# Mutating a minibinder against an HD domain-containing protein

Target, an HD domain-containing protein: MADPDALRTRFARALEGARSPGPAATGRTPDPHRTPDPDPAPHPDPAPYADDLIARWQEPQRRYHTLTHLTAVLDHIDVLERHAADPDVVRLAAWFHDAVYLPDRSENEERSARLAERALPEAGLSAAKTAEVARLVRLTVGHDPADDDPDGQVLCDADLAVLAGPPSAYAAYTAAVREEYGFVPQDAFRTGRAAILRQLLDLPRLFRTPHGQAEWEATARYNLAAELEMLST

Starting minibinder: GFNLKAVLKYFLKTYKRIMRSGAGEDSDEFKRLVREGAEFLSRVVANDSYADDIASLSDDDRAALKVLKRAYEALR

Computed backbone of the complex, before any changes:
Amino acid sequence: MADPDALRTRFARALEGARSPGPAATGRTPDPHRTPDPDPAPHPDPAPYADDLIARWQEPQRRYHTLTHLTAVLDHIDVLERHAADPDVVRLAAWFHDAVYLPDRSENEERSARLAERALPEAGLSAAKTAEVARLVRLTVGHDPADDDPDGQVLCDADLAVLAGPPSAYAAYTAAVREEYGFVPQDAFRTGRAAILRQLLDLPRLFRTPHGQAEWEATARYNLAAELEMLST
Amino acid sequence: GFNLKAVLKYFLKTYKRIMRSGAGEDSDEFKRLVREGAEFLSRVVANDSYADDIASLSDDDRAALKVLKRAYEALR
């Protein structure tokens, strides 16, 4: 099971890293005539924001979209880290990407992005990086990042990595999804599930990072096609 | 991954197929559609987050949805 204390620590590290300017982001040449800047005000405590997100990811309607999924996405971002321009922004996007999740609603990703837009400035994140987190969250609607979008590619690949799992993991994932949509009768569920599987299979690539293409693409396509075939019988 | 809009279209298409067959709203087939769909329809169609999708439906689909909505509400 996911460990909430470890996850609190991971959120705090991602927030701290995203608050920090990167080496290239400073761009500033030292000025010997300038007095040192005063110490910045202390950043807001990350704990209340981590606790709110953890509570959301533990909501009772969730079966697949739980702390276990969040942990897996964060672990996959770690695997893909070298492909990211700002891996901590990507990690924050992972924390928010399903933070609002109601199976009977159509705007979960947009509401999740708006939650990030409200919470992250309060938590001390710059306007530019807050906008980037929200942009990344919105990409999880279609999982179709641009070729020149390494952070979108890392997040979307990490989110889809479950599709490349071994048979038992893929079966557990599909069973959890079925349970989240328990209010949909079986024939209608087969239609809605098949529609998403066809949408994914119609993408020229499921995975866009070099790692995802090399290690996950073939297995994920096999799993999706096998499930789609079973739904047709 | 799941497409609730495709599920809505499934119910509308199935309704239209039943009516084109001549079965009508008193048929066992229509009653089964309403019973099986009642929880889905009550959650999704009454939900403001689908208002734009419903507004964009064809006239035939809106008419079908109105009949289905009336019928599942009668089950309550």

All structures and binding effects described here were computed, not measured.

## Mutant 1

The p.Leu4Arg/p.Val7Tyr mutations greatly reduced predicted binding relative to the starting binder, which remained the reference. In binder helix 1, Leu4 had rested against target Asp104, Tyr181 and Phe183, and Val7 against target Val184 and Ala188. The mutant could not be placed reliably. Added charge and bulk may both have suited this largely nonpolar patch poorly.

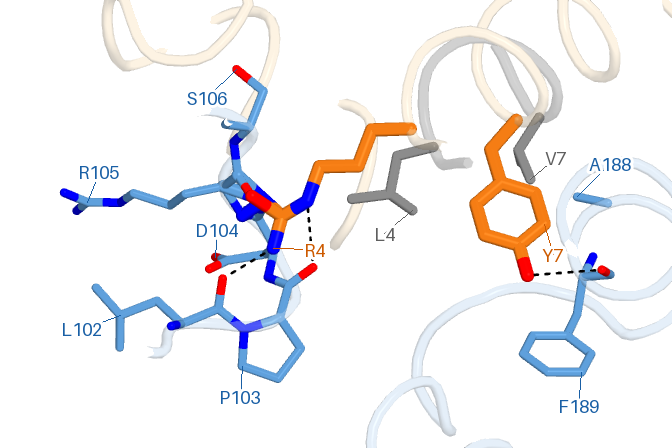
Binder p.Leu4Arg/p.Val7Tyr, with old side chains in gray, new ones in orange and target residues, including Asp104 and Ala188, in blue. Only one of the repeated predictions is pictured each time, with dashes for its possible hydrogen bonds; the text counts only contacts that most of the models share.

## Mutant 2

With p.Phe2Gln, predicted binding was reduced. Phe2, in the binder's N-terminal loop, had nestled among target Tyr181, Val184, Phe189, Gly192 and Arg193. No dependable complex emerged with glutamine, whose polar amide was probably a poor substitute for a hydrophobic group among aromatic neighbors.

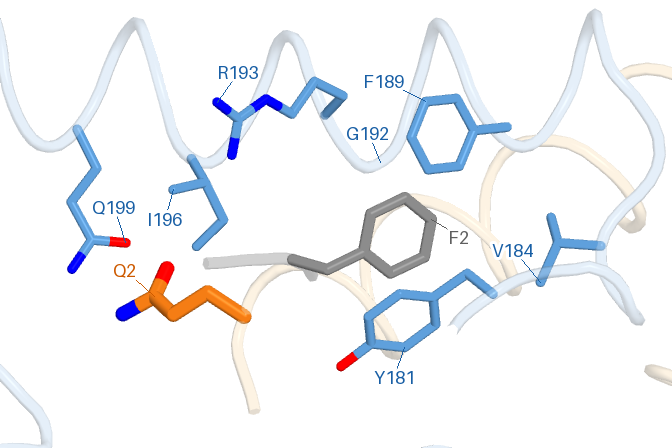
Binder p.Phe2Gln overlaid on the reference pose, with target Tyr181, Phe189 and Arg193.

## Mutant 3

The pair p.Phe2Pro/p.Arg43Glu sharply reduced predicted binding and left the binding mode unresolved. Arg43, in binder helix 2, had lain against target Phe183 and formed a salt bridge with target Asp104. Glutamate could repel that aspartate, while proline removed the ring at binder position 2 and would constrain the loop. Either might have been responsible.

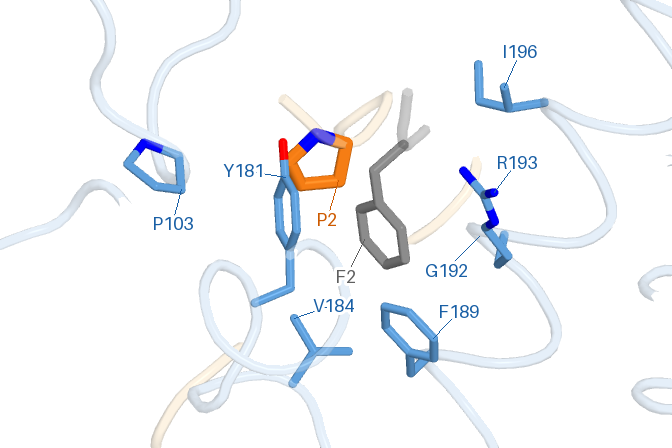
Binder p.Phe2Pro overlaid on the reference pose, near target Tyr181, Val184 and Phe189.

## Mutant 4

For p.Phe2Trp/p.Phe40Asn, predicted binding was greatly reduced, with no trustworthy placement of the binder. Phe40 of binder helix 2 had touched target Phe183, an aromatic pairing that asparagine could not reproduce. Tryptophan may also have been too large for the space that binder Phe2 had occupied.

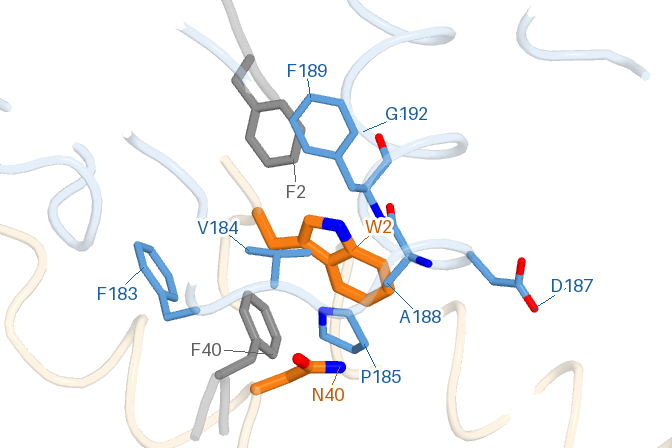
Binder p.Phe2Trp/p.Phe40Asn superposed on the reference pose, beside target Phe183, Val184 and Phe189.

## Mutant 5

Combining p.Phe2Tyr/p.Leu4Val/p.Glu39Ile strongly reduced predicted binding. Binder Leu4 and the helix 2 residue Glu39 had both bordered target Phe183. Their β-branched replacements generally suit helices less well, and tyrosine added a hydroxyl to the ring that had met target Tyr181 and Phe189. Without a reliable complex, these remained only possible explanations.

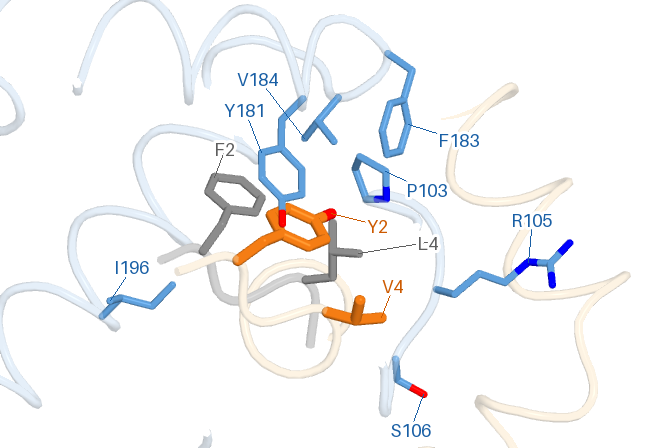
Binder p.Phe2Tyr/p.Leu4Val with target Tyr181, Phe183 and Val184.

## Mutant 6

After p.Ala6Ile/p.Phe40Leu/p.Arg43Tyr, predicted binding was much reduced and the binder's position uncertain. Ala6 in binder helix 1 had only grazed target Thr191, Gly192 and Ala195, whereas binder Phe40 and Arg43 had both engaged target Phe183. Altered packing around that ring, or loss of the salt bridge to target Asp104, plausibly contributed.

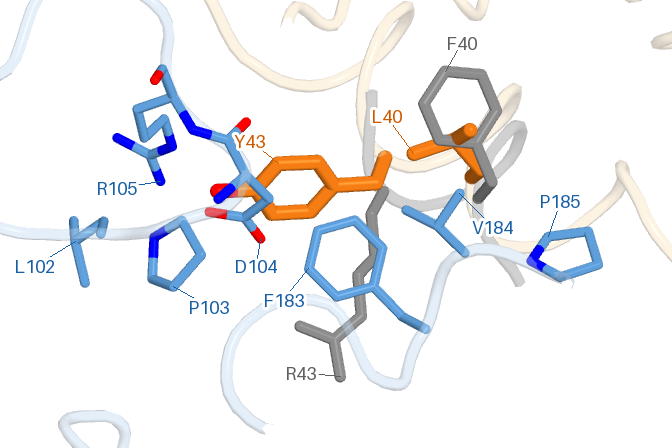
Binder p.Phe40Leu/p.Arg43Tyr overlaid on the reference pose, near target Asp104 and Phe183.

## Mutant 7

The mutations p.Glu36Phe/p.Glu39Gln/p.Arg43Leu reduced predicted binding by a wide margin. They stripped charges from the face of binder helix 2 that had met target Pro185, Phe183 and Asp104. New contacts could not be assigned, but leucine could not have kept the salt bridge to target Asp104, which was one likely cost.

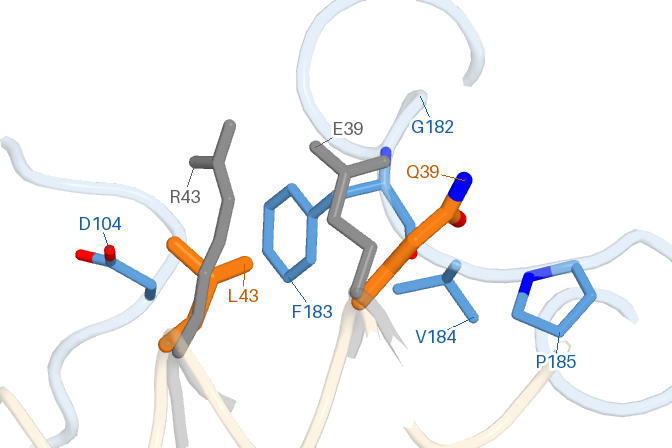
Binder p.Glu39Gln/p.Arg43Leu superposed on the reference pose, with target Asp104, Phe183 and Pro185.

## Mutant 8

Introducing p.Gly1Glu/p.Arg43Leu reduced predicted binding and gave no credible bound arrangement. Binder Gly1 had hydrogen-bonded to target Arg193 through its backbone, which glutamate could in principle also do. Losing the charge pairing of binder Arg43 therefore seemed the likelier cause, although that mutation was never tested alone.

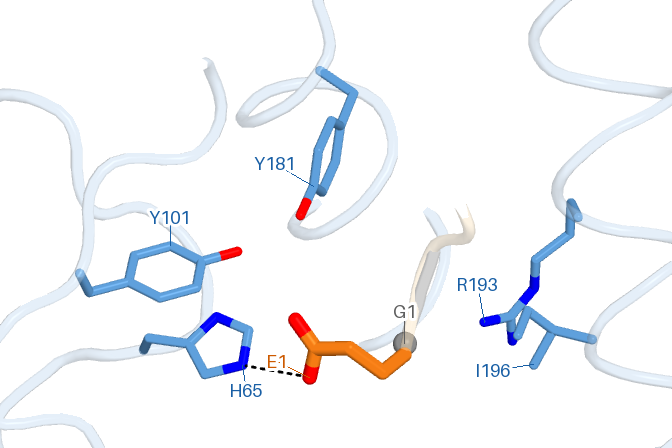
Binder p.Gly1Glu with target His65, Tyr181 and Arg193.

## Mutant 9

On its own, p.Glu36Tyr left predicted binding essentially unchanged. The tyrosine in binder helix 2 preserved the contact with target Pro185 and added a hydrogen bond to the backbone of target Asp187. Elsewhere, binder Ser49 met target Arg105, but binder Asp52 approached target Glu107, and their like charges may have offset the gains. The starting binder stayed as the reference.

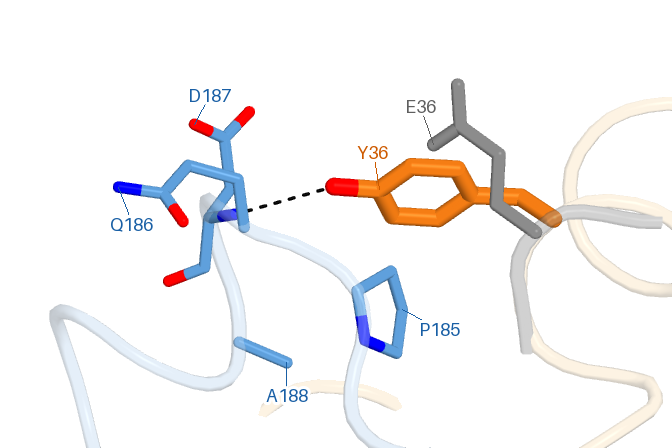
Binder p.Glu36Tyr beside target Pro185, Gln186 and Asp187.

## Mutant 10

With p.Gly1Asp/p.Glu36Met/p.Asn47Tyr, predicted binding was about the same, and the set was not kept. Binder Asp1 retained the backbone bond to target Arg193, hydrogen-bonded to target His65 and Tyr173, and touched target Val177. Binder Met36 still met target Pro185. Binder loop residue Tyr47 lay against target Asp104 and Arg105 but lacked the asparagine's hydrogen bond to the Asp104 backbone. Gains and losses may have canceled.

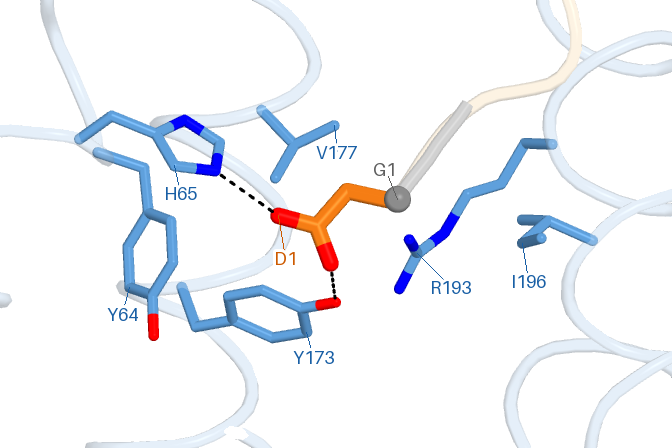
Binder p.Gly1Asp among target His65, Tyr173, Val177 and Arg193.

## Mutant 11

The p.Tyr50Gln mutation made no appreciable difference to predicted binding and was not retained. Binder loop residue Tyr50 had covered target Asp104, Arg105 and Ser106, whereas glutamine hydrogen-bonded to the Asp104 backbone, perhaps an even trade. Binder Leu4 also exchanged its contact with target Tyr181 for one with target Arg105.

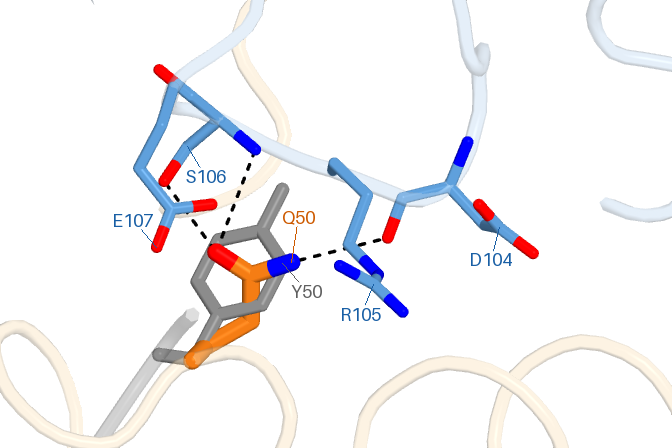
Binder p.Tyr50Gln next to target Asp104, Arg105 and Ser106.

## Mutant 12

The single mutation p.Val7Phe severely reduced predicted binding. Valine in binder helix 1 had fitted against target Val184 and Ala188, and no convincing complex was obtained with phenylalanine. The site probably lacked room for a ring, which would also fit the tyrosine result in mutant 1.

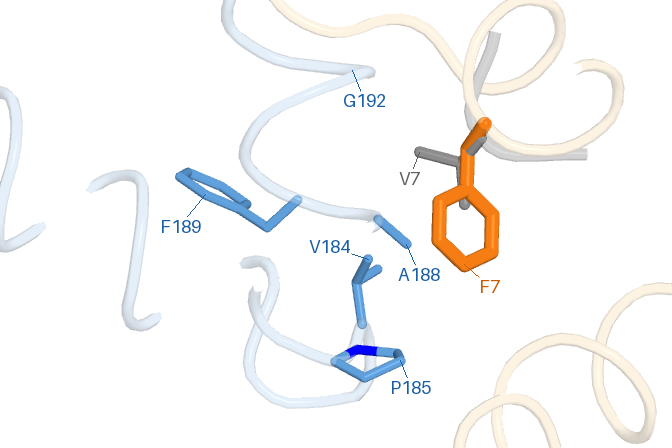
Binder p.Val7Phe overlaid on the reference pose, with target Val184, Ala188 and Phe189.

## Mutant 13

Together, p.Phe2Leu/p.Leu4His/p.Glu36Tyr improved predicted binding, and this mutant became the reference. Binder Leu2 still sat among target Tyr181, Phe189, Gly192 and Arg193, though it no longer reached Val184. Binder His4 only brushed target Tyr181 and the loop around Arg105, while binder Tyr36 met target Pro185 and bonded to the Asp187 backbone.

Elsewhere, binder Asn3 gained a hydrogen bond to target Gln199, and binder Tyr50 withdrew from target Arg105 and Ser106. Binder Ser49 and Asp52 made the same new contacts as in mutant 9. Since Tyr36 alone had been neutral, the gain probably required one or both of the other mutations.

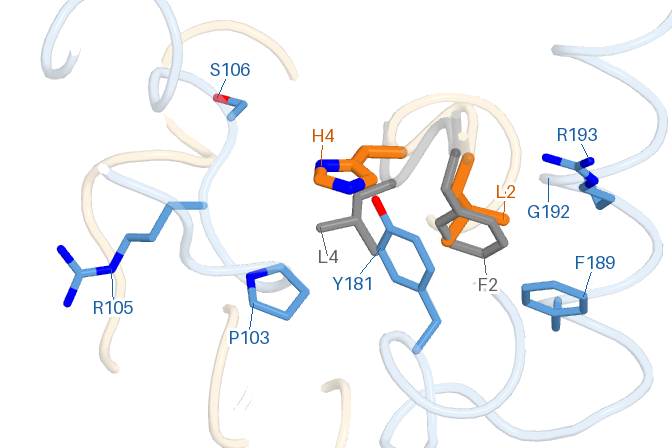
Binder p.Phe2Leu/p.Leu4His with target Arg105, Tyr181, Phe189 and Arg193.

## Mutant 14

Against the new reference, p.Asn3Tyr/p.Asn47Ser/p.Asp52Ala greatly reduced predicted binding, leaving no well-defined complex. Binder Asn3 had touched target Ala195 and Ile196, hydrogen-bonded to Gln199 and paired backbone to backbone with Gly192. Tyrosine may have disrupted that close fit. Binder Asn47 had bonded to target Arg105. Any benefit from removing the charge of Asp52, in binder helix 3 near target Glu107, was outweighed.

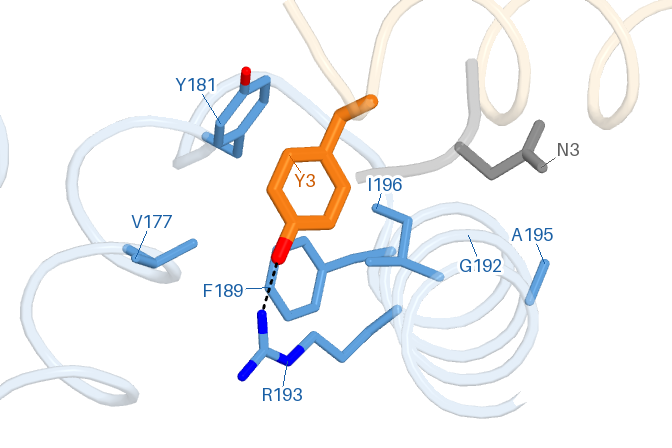
Binder p.Asn3Tyr near target Gly192, Ala195 and Ile196.

## Mutant 15

With p.Tyr72Leu, predicted binding improved, and the mutation was carried forward. Neither side chain at this position in binder helix 4 made lasting contact with the target. Binder Tyr50 switched from resting against target Asp104 to hydrogen-bonding with its backbone, but the contacts did not explain the gain.

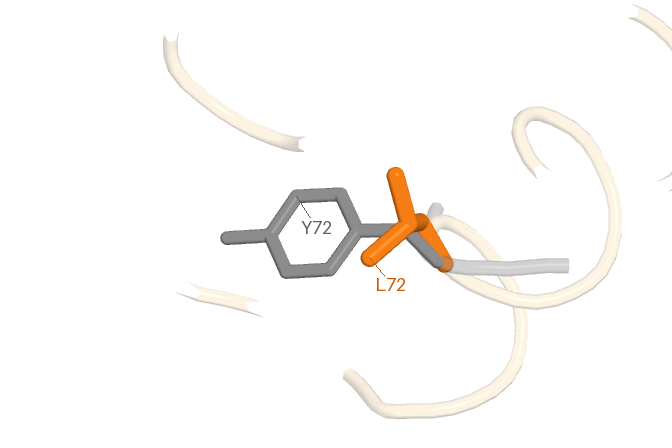
Binder p.Tyr72Leu, with no target residue near enough to be drawn.

## Mutant 16

Adding p.Gly1Met/p.Asn47Ser improved predicted binding, and both mutations entered the reference. Binder Met1 kept the backbone bond to target Arg193 and extended onto target Leu163, Ile196 and Leu200. Binder Ser47 gave up the asparagine's bond to the target Asp104 backbone and scarcely reached Arg105. Meanwhile, binder His4 gained a hydrogen bond to target Tyr181, and binder Tyr50 settled against target Asp104 again. Covering a hydrophobic patch with flexible methionine was a plausible benefit, though neither mutation was isolated.

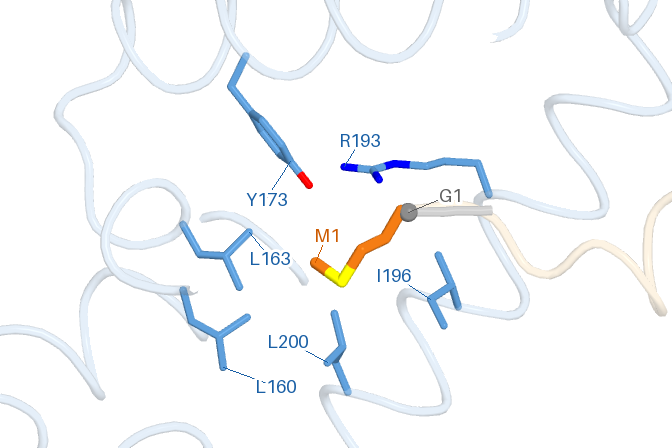
Binder p.Gly1Met among target Leu163, Arg193, Ile196 and Leu200.

## Mutant 17

The p.Val44Tyr/p.Ala46Glu pair sharply reduced predicted binding. Neither position in binder helix 2 touched the target consistently, before or after. Yet binder His4 and Tyr36 lost their respective hydrogen bonds to target Tyr181 and Asp187, and binder Val7 parted from target Val184. This suggested an indirect effect, perhaps through a shift in the binder's helices.

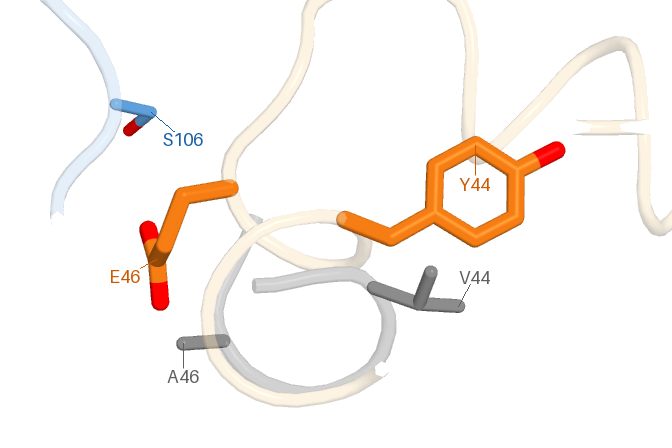
Binder p.Val44Tyr/p.Ala46Glu and target Ser106, with the reference binder overlaid on the mutant's pose.

## Mutant 18

For p.His4Leu/p.Lys5Phe/p.Ser47Asn, predicted binding was greatly reduced. Binder Leu4 still touched target Asp104 and Tyr181 but could not supply histidine's hydrogen bond. Binder position 5, in helix 1, made no steady contact, and position 47 still only skimmed target Arg105. Binder Asn3 lost touch with target Ile196, while binder Phe40 and Tyr50 reached target Val184 and Ser106, respectively. The missing hydrogen bond may have mattered, but its effect could not be separated from the other changes.

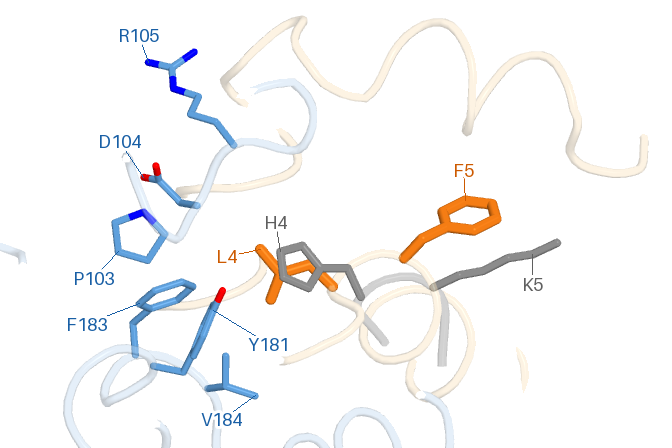
Binder p.His4Leu/p.Lys5Phe with target Asp104, Tyr181 and Phe183.

## The resulting design and what the predictions favored

Mutant 16 was the best design overall. It carried p.Gly1Met/p.Phe2Leu/p.Leu4His/p.Glu36Tyr/p.Asn47Ser/p.Tyr72Leu, had a confidently modeled interface, and showed greatly improved predicted binding over the start.

Final minibinder: MLNHKAVLKYFLKTYKRIMRSGAGEDSDEFKRLVRYGAEFLSRVVASDSYADDIASLSDDDRAALKVLKRALEALR

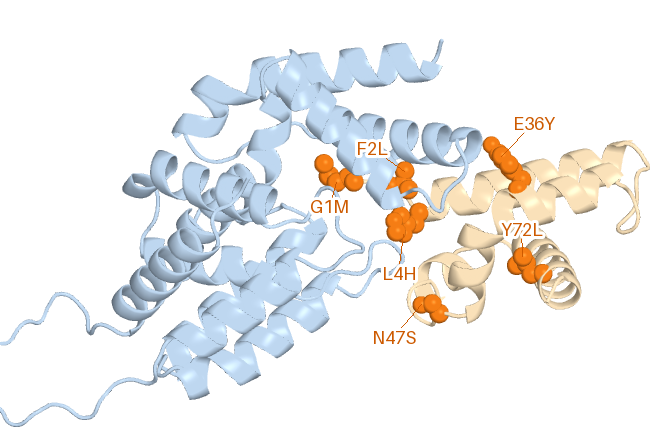
The whole final complex, with the target in pale blue, the binder in pale orange and side chains differing from the start as orange spheres.

The predictions favored a binder whose N-terminus fitted closely along the target helix bearing Gly192 and Arg193. In the best combination, a long hydrophobic side chain at binder position 1 reached target Leu163, Ile196 and Leu200, and leucine at position 2 met target Tyr181 and Phe189. Binder Asn3 and His4 added hydrogen bonds to target Gln199 and Tyr181, respectively, and a compact valine suited position 7.

The favored design also kept binder Phe40 and Glu39 against target Phe183, and positive Arg43 opposite target Asp104, although these binder residues were only mutated alongside others. Binder Tyr10 and Phe11 covered the area around target Ala188 and were never varied. Binder positions 36, 47 and 50 appeared more tolerant.

The predictions argued most directly against glutamine at binder position 2 and an aromatic ring at position 7. Combinations that replaced binder Asn3, Phe40 or Arg43 were also disfavored. Positions away from the interface called for care too, since mutations there moved predicted binding in both directions.